Scientist: A tryptophan sits in a loop of this target, with side chains from both binder helices gathered around it. The target is general odorant-binding protein 99a from Sciaroidea, and the design is a 64-residue minibinder.

The target sequence is: MKYFIFTVLLAAMVYTDHDHWQIQTAENLQSYREVCVAEHGITPEQIAKYKSWNFPDDDKTHSYINCIFKKMGLFDDATGFNVDHLVLQLGQNQNKDEVKAKIEKCAEKNENNDSPAVWTYRGMKCFIGENLPLVQTSLKKSS

The starting binder is: QSSSKSEEEKEMEEMQDFFDFMQKLLKELEEKKKSGEGDPEELEEEIISIRMMMFFQMMLMNAQ

This is the structural model for those sequences.
Amino acid sequence: MKYFIFTVLLAAMVYTDHDHWQIQTAENLQSYREVCVAEHGITPEQIAKYKSWNFPDDDKTHSYINCIFKKMGLFDDATGFNVDHLVLQLGQNQNKDEVKAKIEKCAEKNENNDSPAVWTYRGMKCFIGENLPLVQTSLKKSS
Amino acid sequence: QSSSKSEEEKEMEEMQDFFDFMQKLLKELEEKKKSGEGDPEELEEEIISIRMMMFFQMMLMNAQ
Repeated sequence: MKYFIFTVLLAAMVYTDHDHWQIQTAENLQSYREVCVAEHGITPEQIAKYKSWNFPDDDKTHSYINCIFKKMGLFDDATGFNVDHLVLQLGQNQNKDEVKAKIEKCAEKNENNDSPAVWTYRGMKCFIGENLPLVQTSLKKSS
Repeated sequence: QSSSKSEEEKEMEEMQDFFDFMQKLLKELEEKKKSGEGDPEELEEEIISIRMMMFFQMMLMNAQ
């Protein structure tokens, strides 16, 4: 009886510990942005900079980016970037190995012992720096 | 007409225009990939980068 109850509890814990993360929708993203803007006091001036792909190296910007990445389940302050979730979110209908390679280039370990917010910011800056120029070049070729 | 727009209105229009261009380009590249036109590895890389930028714009900014 005692061992049966213990076994049932362990099976229930394992069963309920499944990763319930799902790909995030545009509605989820809008909600997360609103919450993180309010939480970190992001101003209209700061938002205007972000809309031009300008993310200044300051504490508020670091915290804003960290807040959204965490809300999305893409980053954890203790373990860093969730590569599996990033691949699923970004790689729909794509070659998953190629998506993973691009993500792993920027989903850094915290070897510098930066704060979680600075750690998240560096990864985001890398993602943009590795991909935005290619997109801009591709847009020029198609116009 | 453009002299009457605020700096914020100009930036919003530019951001939306950029997102619309990315969507249009994405459709074109996906059709090329389906048809076998061009280098499939180069197309895949371009498509991934465009999807990543569209996603980061939606995630960090305010895009349709």

Colleague: All the structures and binding effects here are a model's predictions, with nothing measured. Each round edits the best binder so far, the reference, and is judged against it.

Scientist: Binder E46, in helix 2, hydrogen-bonds to target S138 and forms a salt bridge with target K141. In what direction, if any, does E46->H move binding?

Colleague: Predicted binding stays about level, so the reference stands. Histidine gives up both interactions and rests against target L134, which suggests they are replaceable.

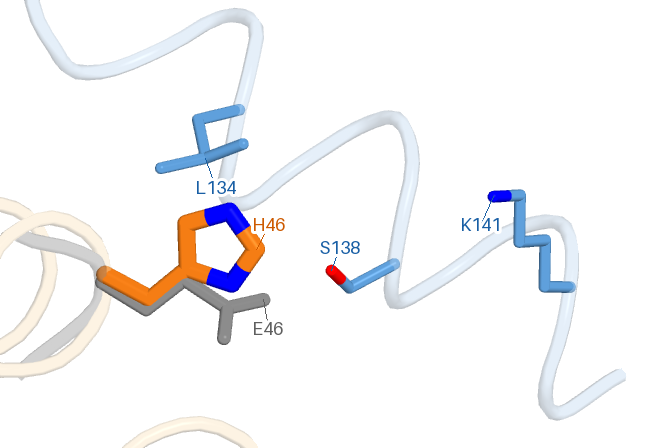
E46->H near target L134, S138 and K141, with the old side chain gray, the new one orange and target residues blue. Only one of the repeated predictions is pictured each time, with dashes for its possible hydrogen bonds; only those that persist from model to model count as bonds in the text.

Scientist: Binder Q57 lies against that tryptophan, target W53. What does Q57->T do to binding?

Colleague: It greatly impairs predicted binding and is dropped. Threonine still touches W53, so that contact doesn't explain the loss. Its branching close to the backbone may suit the helix poorly.

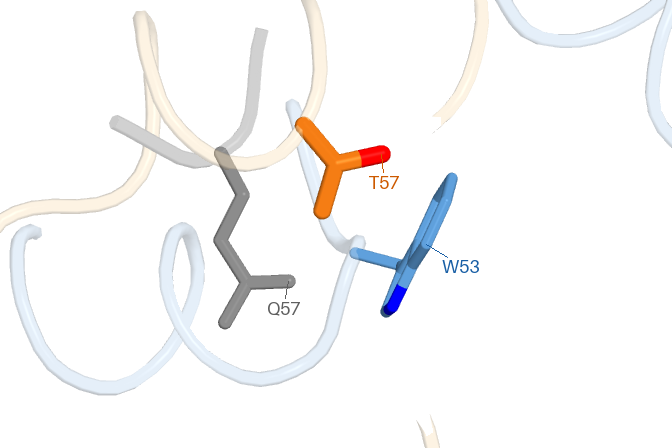
Q57->T beside target W53.

Scientist: Binder M58 makes a backbone hydrogen bond to target R33. Is M58->F likely to strengthen binding?

Colleague: No, it is predicted to weaken it sharply. Phenylalanine keeps the bond and meets target L29, but the binder shifts, and helix 1 loses contact with target A48, K51 and S138. The rigid ring may not fit without displacing the binder.

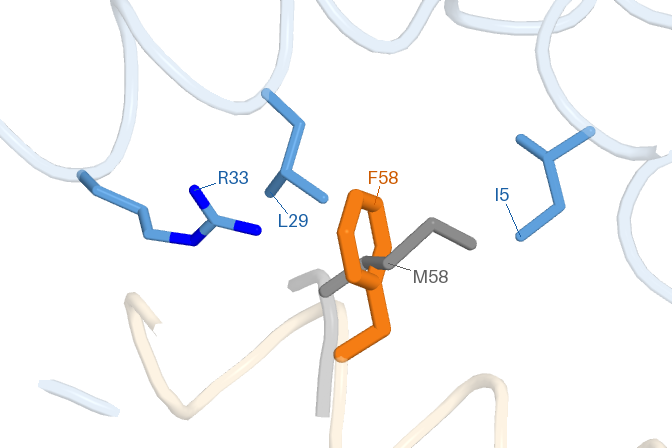
M58->F with target I5, L29 and R33.

Scientist: Binder L25, in helix 1, touches target S138 and L139, while binder N62, in the tail, hydrogen-bonds to target R33. With L25->N and N62->E, would the binder hold on more firmly?

Colleague: No, about as firmly in the model, so neither is kept. N25 stays against L139 and hydrogen-bonds to S138, while E62 only grazes target R33 and K51. A gain may offset a loss, or both positions may be tolerant.

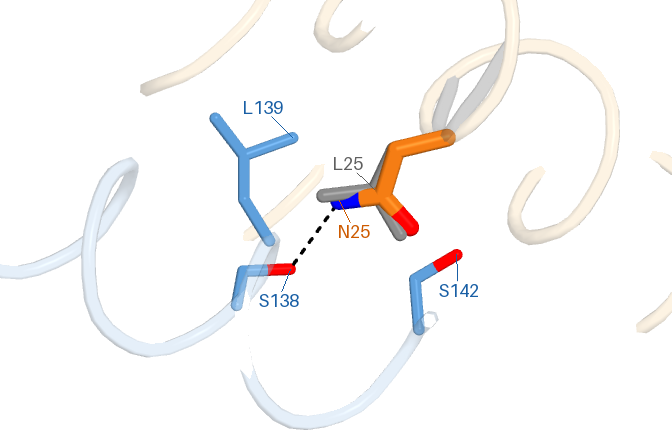
L25->N with target S138, L139 and S142.

Scientist: Binder E28, in helix 1, just brushes target S142. Is binding increased, decreased or unchanged by E28->K?

Colleague: Essentially unchanged, by prediction. Lysine makes the same faint contact, so this position is probably too peripheral for its charge to matter.

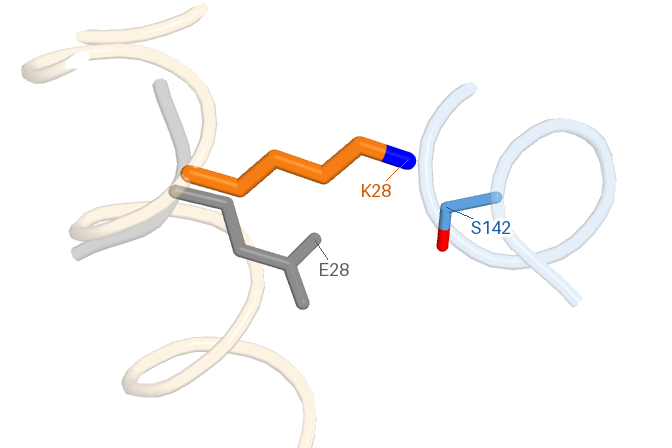
E28->K near target S142.

Scientist: Binder S49, in helix 2, hydrogen-bonds to target K102 and N131 and sits against target L134. Which way, if any, does S49->L move binding?

Colleague: Steeply downward in the prediction. Leucine touches K102 and N131, but its side chain cannot hydrogen-bond, and the bond from binder E46 to target S138 also goes. This spot seems to suit something small and polar.

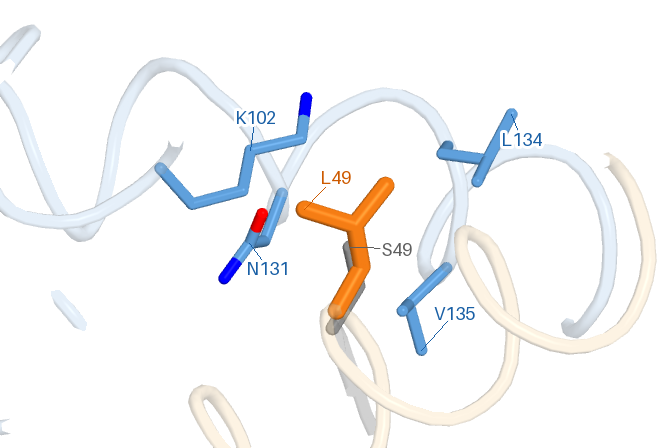
S49->L among target K102, N131, L134 and V135.

Scientist: Also in helix 2, binder E42 has no lasting target contact, and binder I50 leans on target V135. Explain what E42->R with I50->Q does.

Colleague: The pair impairs predicted binding, so the starting design remains the reference. R42 finds no stable partner, and Q50 still touches V135. A polar amide may be a poorer match for valine, but the charge reversal could also contribute.

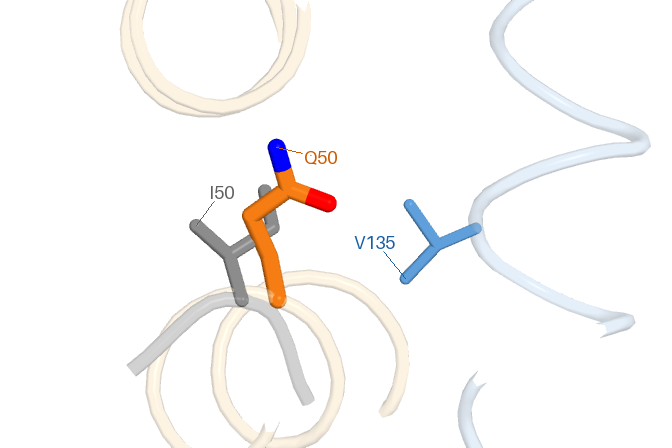
I50->Q beside target V135.

Scientist: Binder E11, in helix 1, rests on target A48, and binder N62 has its hydrogen bond to target R33. Are E11->A and N62->G together likely to strengthen binding?

Colleague: Yes, the prediction improves, and both enter the reference. A11 keeps the A48 contact, while G62 hardly reaches R33. Alanine favors helices and suits a small nonpolar neighbor, and glycine may ease the exit from helix 2. Neither edit can be credited alone, and the contacts offer no clear explanation.

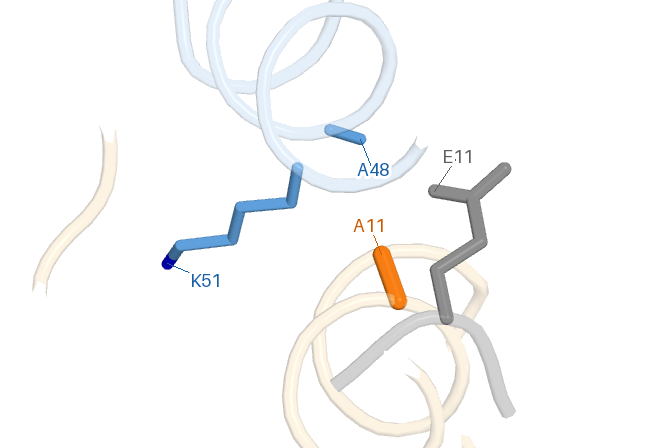
E11->A with target A48 and K51.

Scientist: In this reference, binder M12 touches target K51, and binder M53 nestles among target W53, I128, N131, L132 and V135. Would M12->F with M53->Q give a firmer hold?

Colleague: No, the predicted hold is far weaker. The binder shifts, F12 makes no lasting contact, and Q53 retains only I128. Putting an amide into a largely hydrophobic pocket is the likelier cause, though the edits aren't separated.

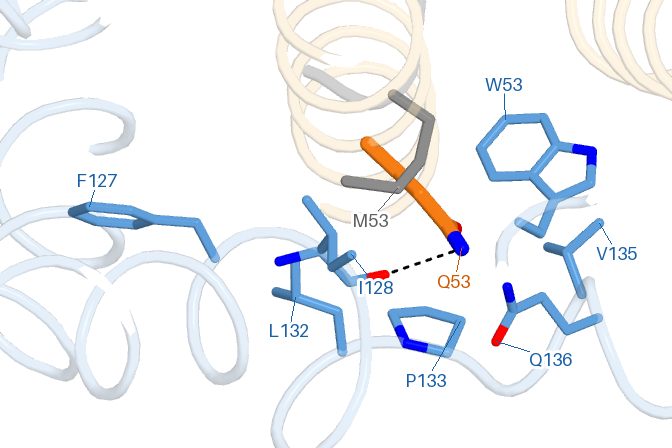
M53->Q among target residues including W53, I128, L132 and V135.

Scientist: Binder R51, in helix 2, hydrogen-bonds to the backbone of target Q92 and N93 and lies along Q94 in the same loop. How would you classify R51->L?

Colleague: Predicted binding is about unchanged, so arginine stays. Leucine keeps the Q94 contact without the hydrogen bonds. Binder E44 gains a bond to the backbone of target N95, which may compensate.

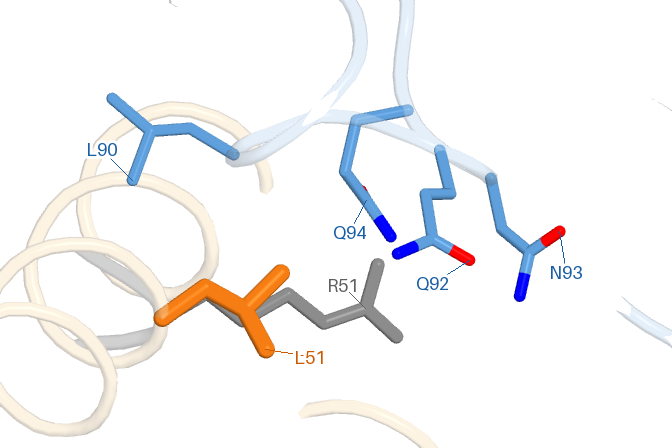
R51->L with target L90, Q92, N93 and Q94.

Scientist: Binder L60, late in helix 2, fits against target F55, I68 and M124, with a backbone hydrogen bond to target Y64. In what direction, if any, does L60->Y move binding?

Colleague: Downward, as modelled. Tyrosine reaches further, touching target Y64, I65 and F69 and hydrogen-bonding to the I65 backbone, while binder M59 loses target M72. Crowding or burial of the hydroxyl may cost more than the new contacts return.

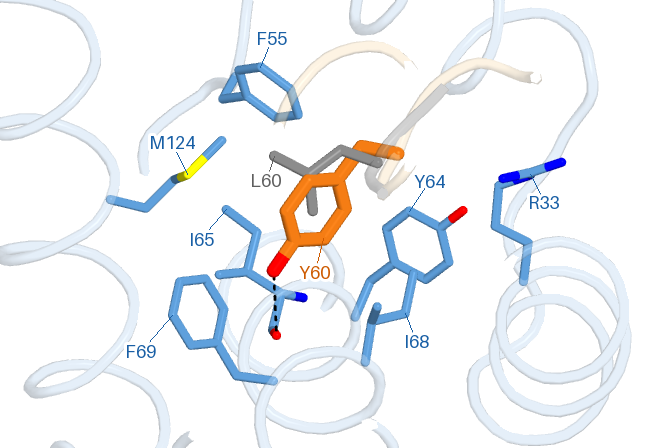
L60->Y among target residues including F55, Y64, I65, I68, F69 and M124.

Scientist: Binder F55 sits against target M72, L74, Q89 and L90. What does F55->L do when combined with that same L60->Y?

Colleague: The combination impairs predicted binding and is set aside. The binder moves, with L55 touching target L29, M72 and Q89. Y60 now lies against target R33, I47 and K51 and hydrogen-bonds to target Y64. Its relocation suggests tyrosine fits the original pocket awkwardly, but the effect of F55->L alone is unknown.

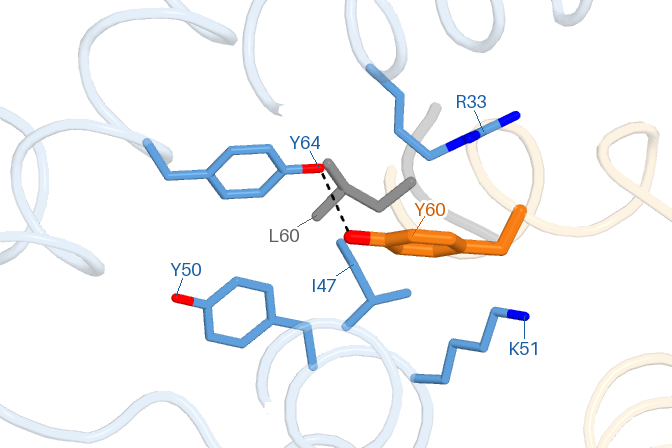
L60->Y with target R33, I47, Y50, K51 and Y64, the old binder laid onto the new pose.

Scientist: Binder E46 still hydrogen-bonds to target S138 in the reference. Is E46->M likely to strengthen binding?

Colleague: No, predicted binding is much weaker. Methionine finds no steady partner, and binder L25 loses target S138 and L139. Histidine also lacks the hydrogen bond yet is tolerated in the earlier reference, so that loss alone is an incomplete explanation. The position may prefer a polar residue that stays in touch with the target.

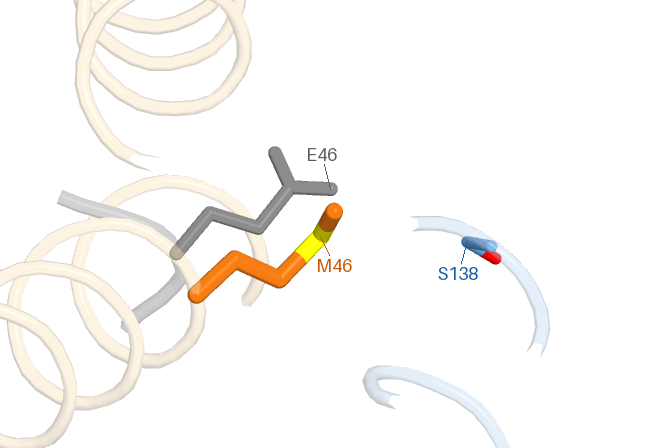
E46->M near target S138.

Scientist: Binder M59 reaches target L29, I68, F69 and M72. With M59->A, would the binder hold on more firmly?

Colleague: Yes, more firmly by prediction, and the edit joins the reference. Alanine keeps only L29 and M72, while binder E44 and E45 gain contacts with target N95 and L134, respectively. A small, helix-friendly residue may let helix 2 settle better along its length.

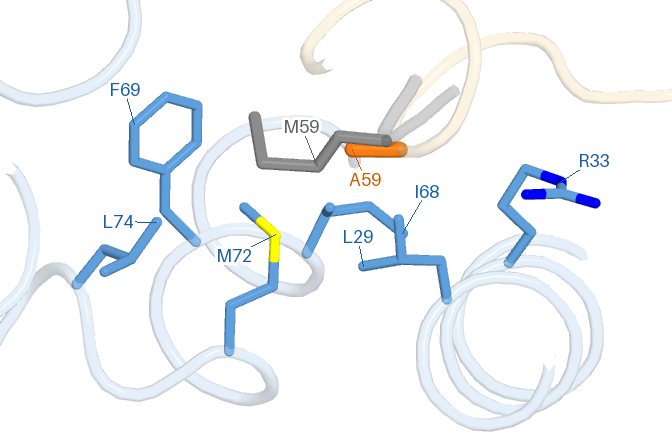
M59->A among target residues including L29, I68, F69 and M72.

Scientist: Binder M15 touches target K51, and binder M53 still fills its pocket beside target W53. Is binding increased, decreased or unchanged by M15->A with M53->L?

Colleague: About unchanged in the model, so neither is carried forward. A15 still meets K51, and L53 keeps the pocket contacts apart from target I128. Set beside the glutamine result, this suggests hydrophobic character matters more here than exact shape, though both rounds include a second edit.

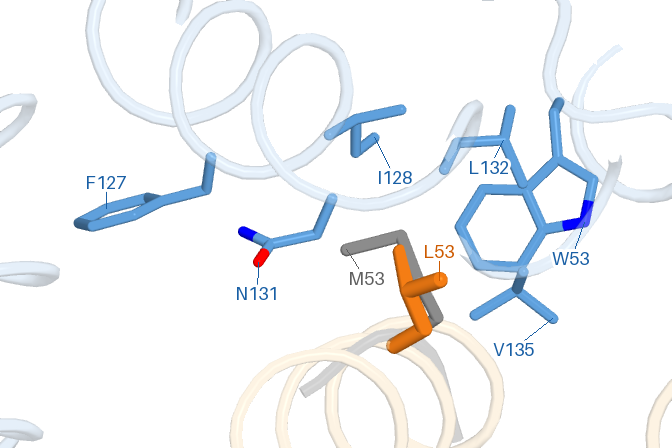
M53->L among target W53, F127, I128, N131, L132 and V135.

Scientist: Binder I48, in helix 2, contacts target Q94, E98, V99 and K102. Which way, if any, does I48->L move binding?

Colleague: Upward in the prediction, making this the reference. Leucine keeps V99 and K102 and exchanges Q94 and E98 for target L90. Branching further from the backbone probably lets it reach a more hydrophobic partner, and it also suits a helix. Binder K33 and E44 gain hydrogen bonds to the target loop at N93 and Q94.

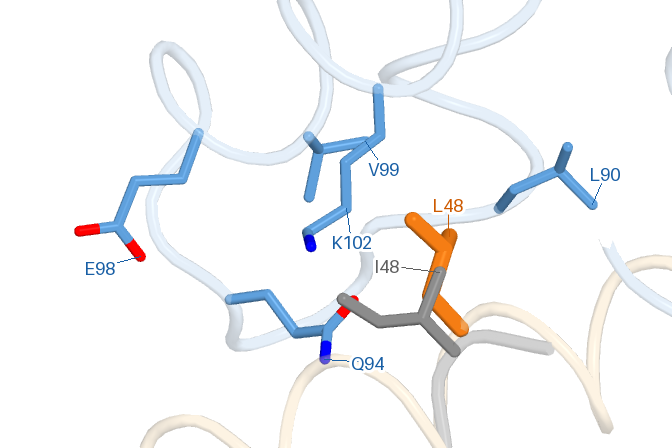
I48->L with target L90, Q94, E98, V99 and K102.

Scientist: Which design is best overall?

Colleague: The one carrying E11->A, I48->L, M59->A and N62->G. Its predicted binding is far better than the starting design's, and its interface is modelled with confidence.

Its sequence is: QSSSKSEEEKAMEEMQDFFDFMQKLLKELEEKKKSGEGDPEELEEEILSIRMMMFFQMALMGAQ

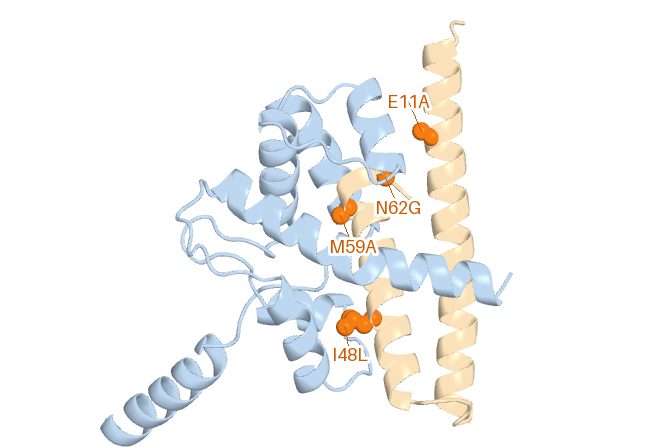
The whole final complex, with the target pale blue, the binder pale orange and side chains that differ from the start as orange spheres.

Scientist: So what does this target want from a binder?

Colleague: The predictions favor a helix with a broad hydrophobic face. Binder L48, M52 and F55 gather around target L90, binder M53 and F56 meet target W53 and I128, and binder L60 fits against target F55 and I68. From helix 1, binder F18 covers target W53 and the patch around V135. Of these, F18, M52 and F56 are never edited, so their roles rest on contacts alone.

Along the binder, the predictions favor leucine at 48, methionine or leucine at 53, alanine at 59 and probably a nonpolar residue at 50, with alanine at 11 and glycine at 62 as a pair. They also favor keeping the polar residues beside that face: serine at 49, glutamine at 57, and glutamate or perhaps histidine at 46. They argue against the aromatic replacements at 58 and 60, leucine at 49, methionine at 46, threonine at 57 and probably a polar residue at 53. Above all, they favor side chains that fit without crowding, even where a larger one would touch more of the target.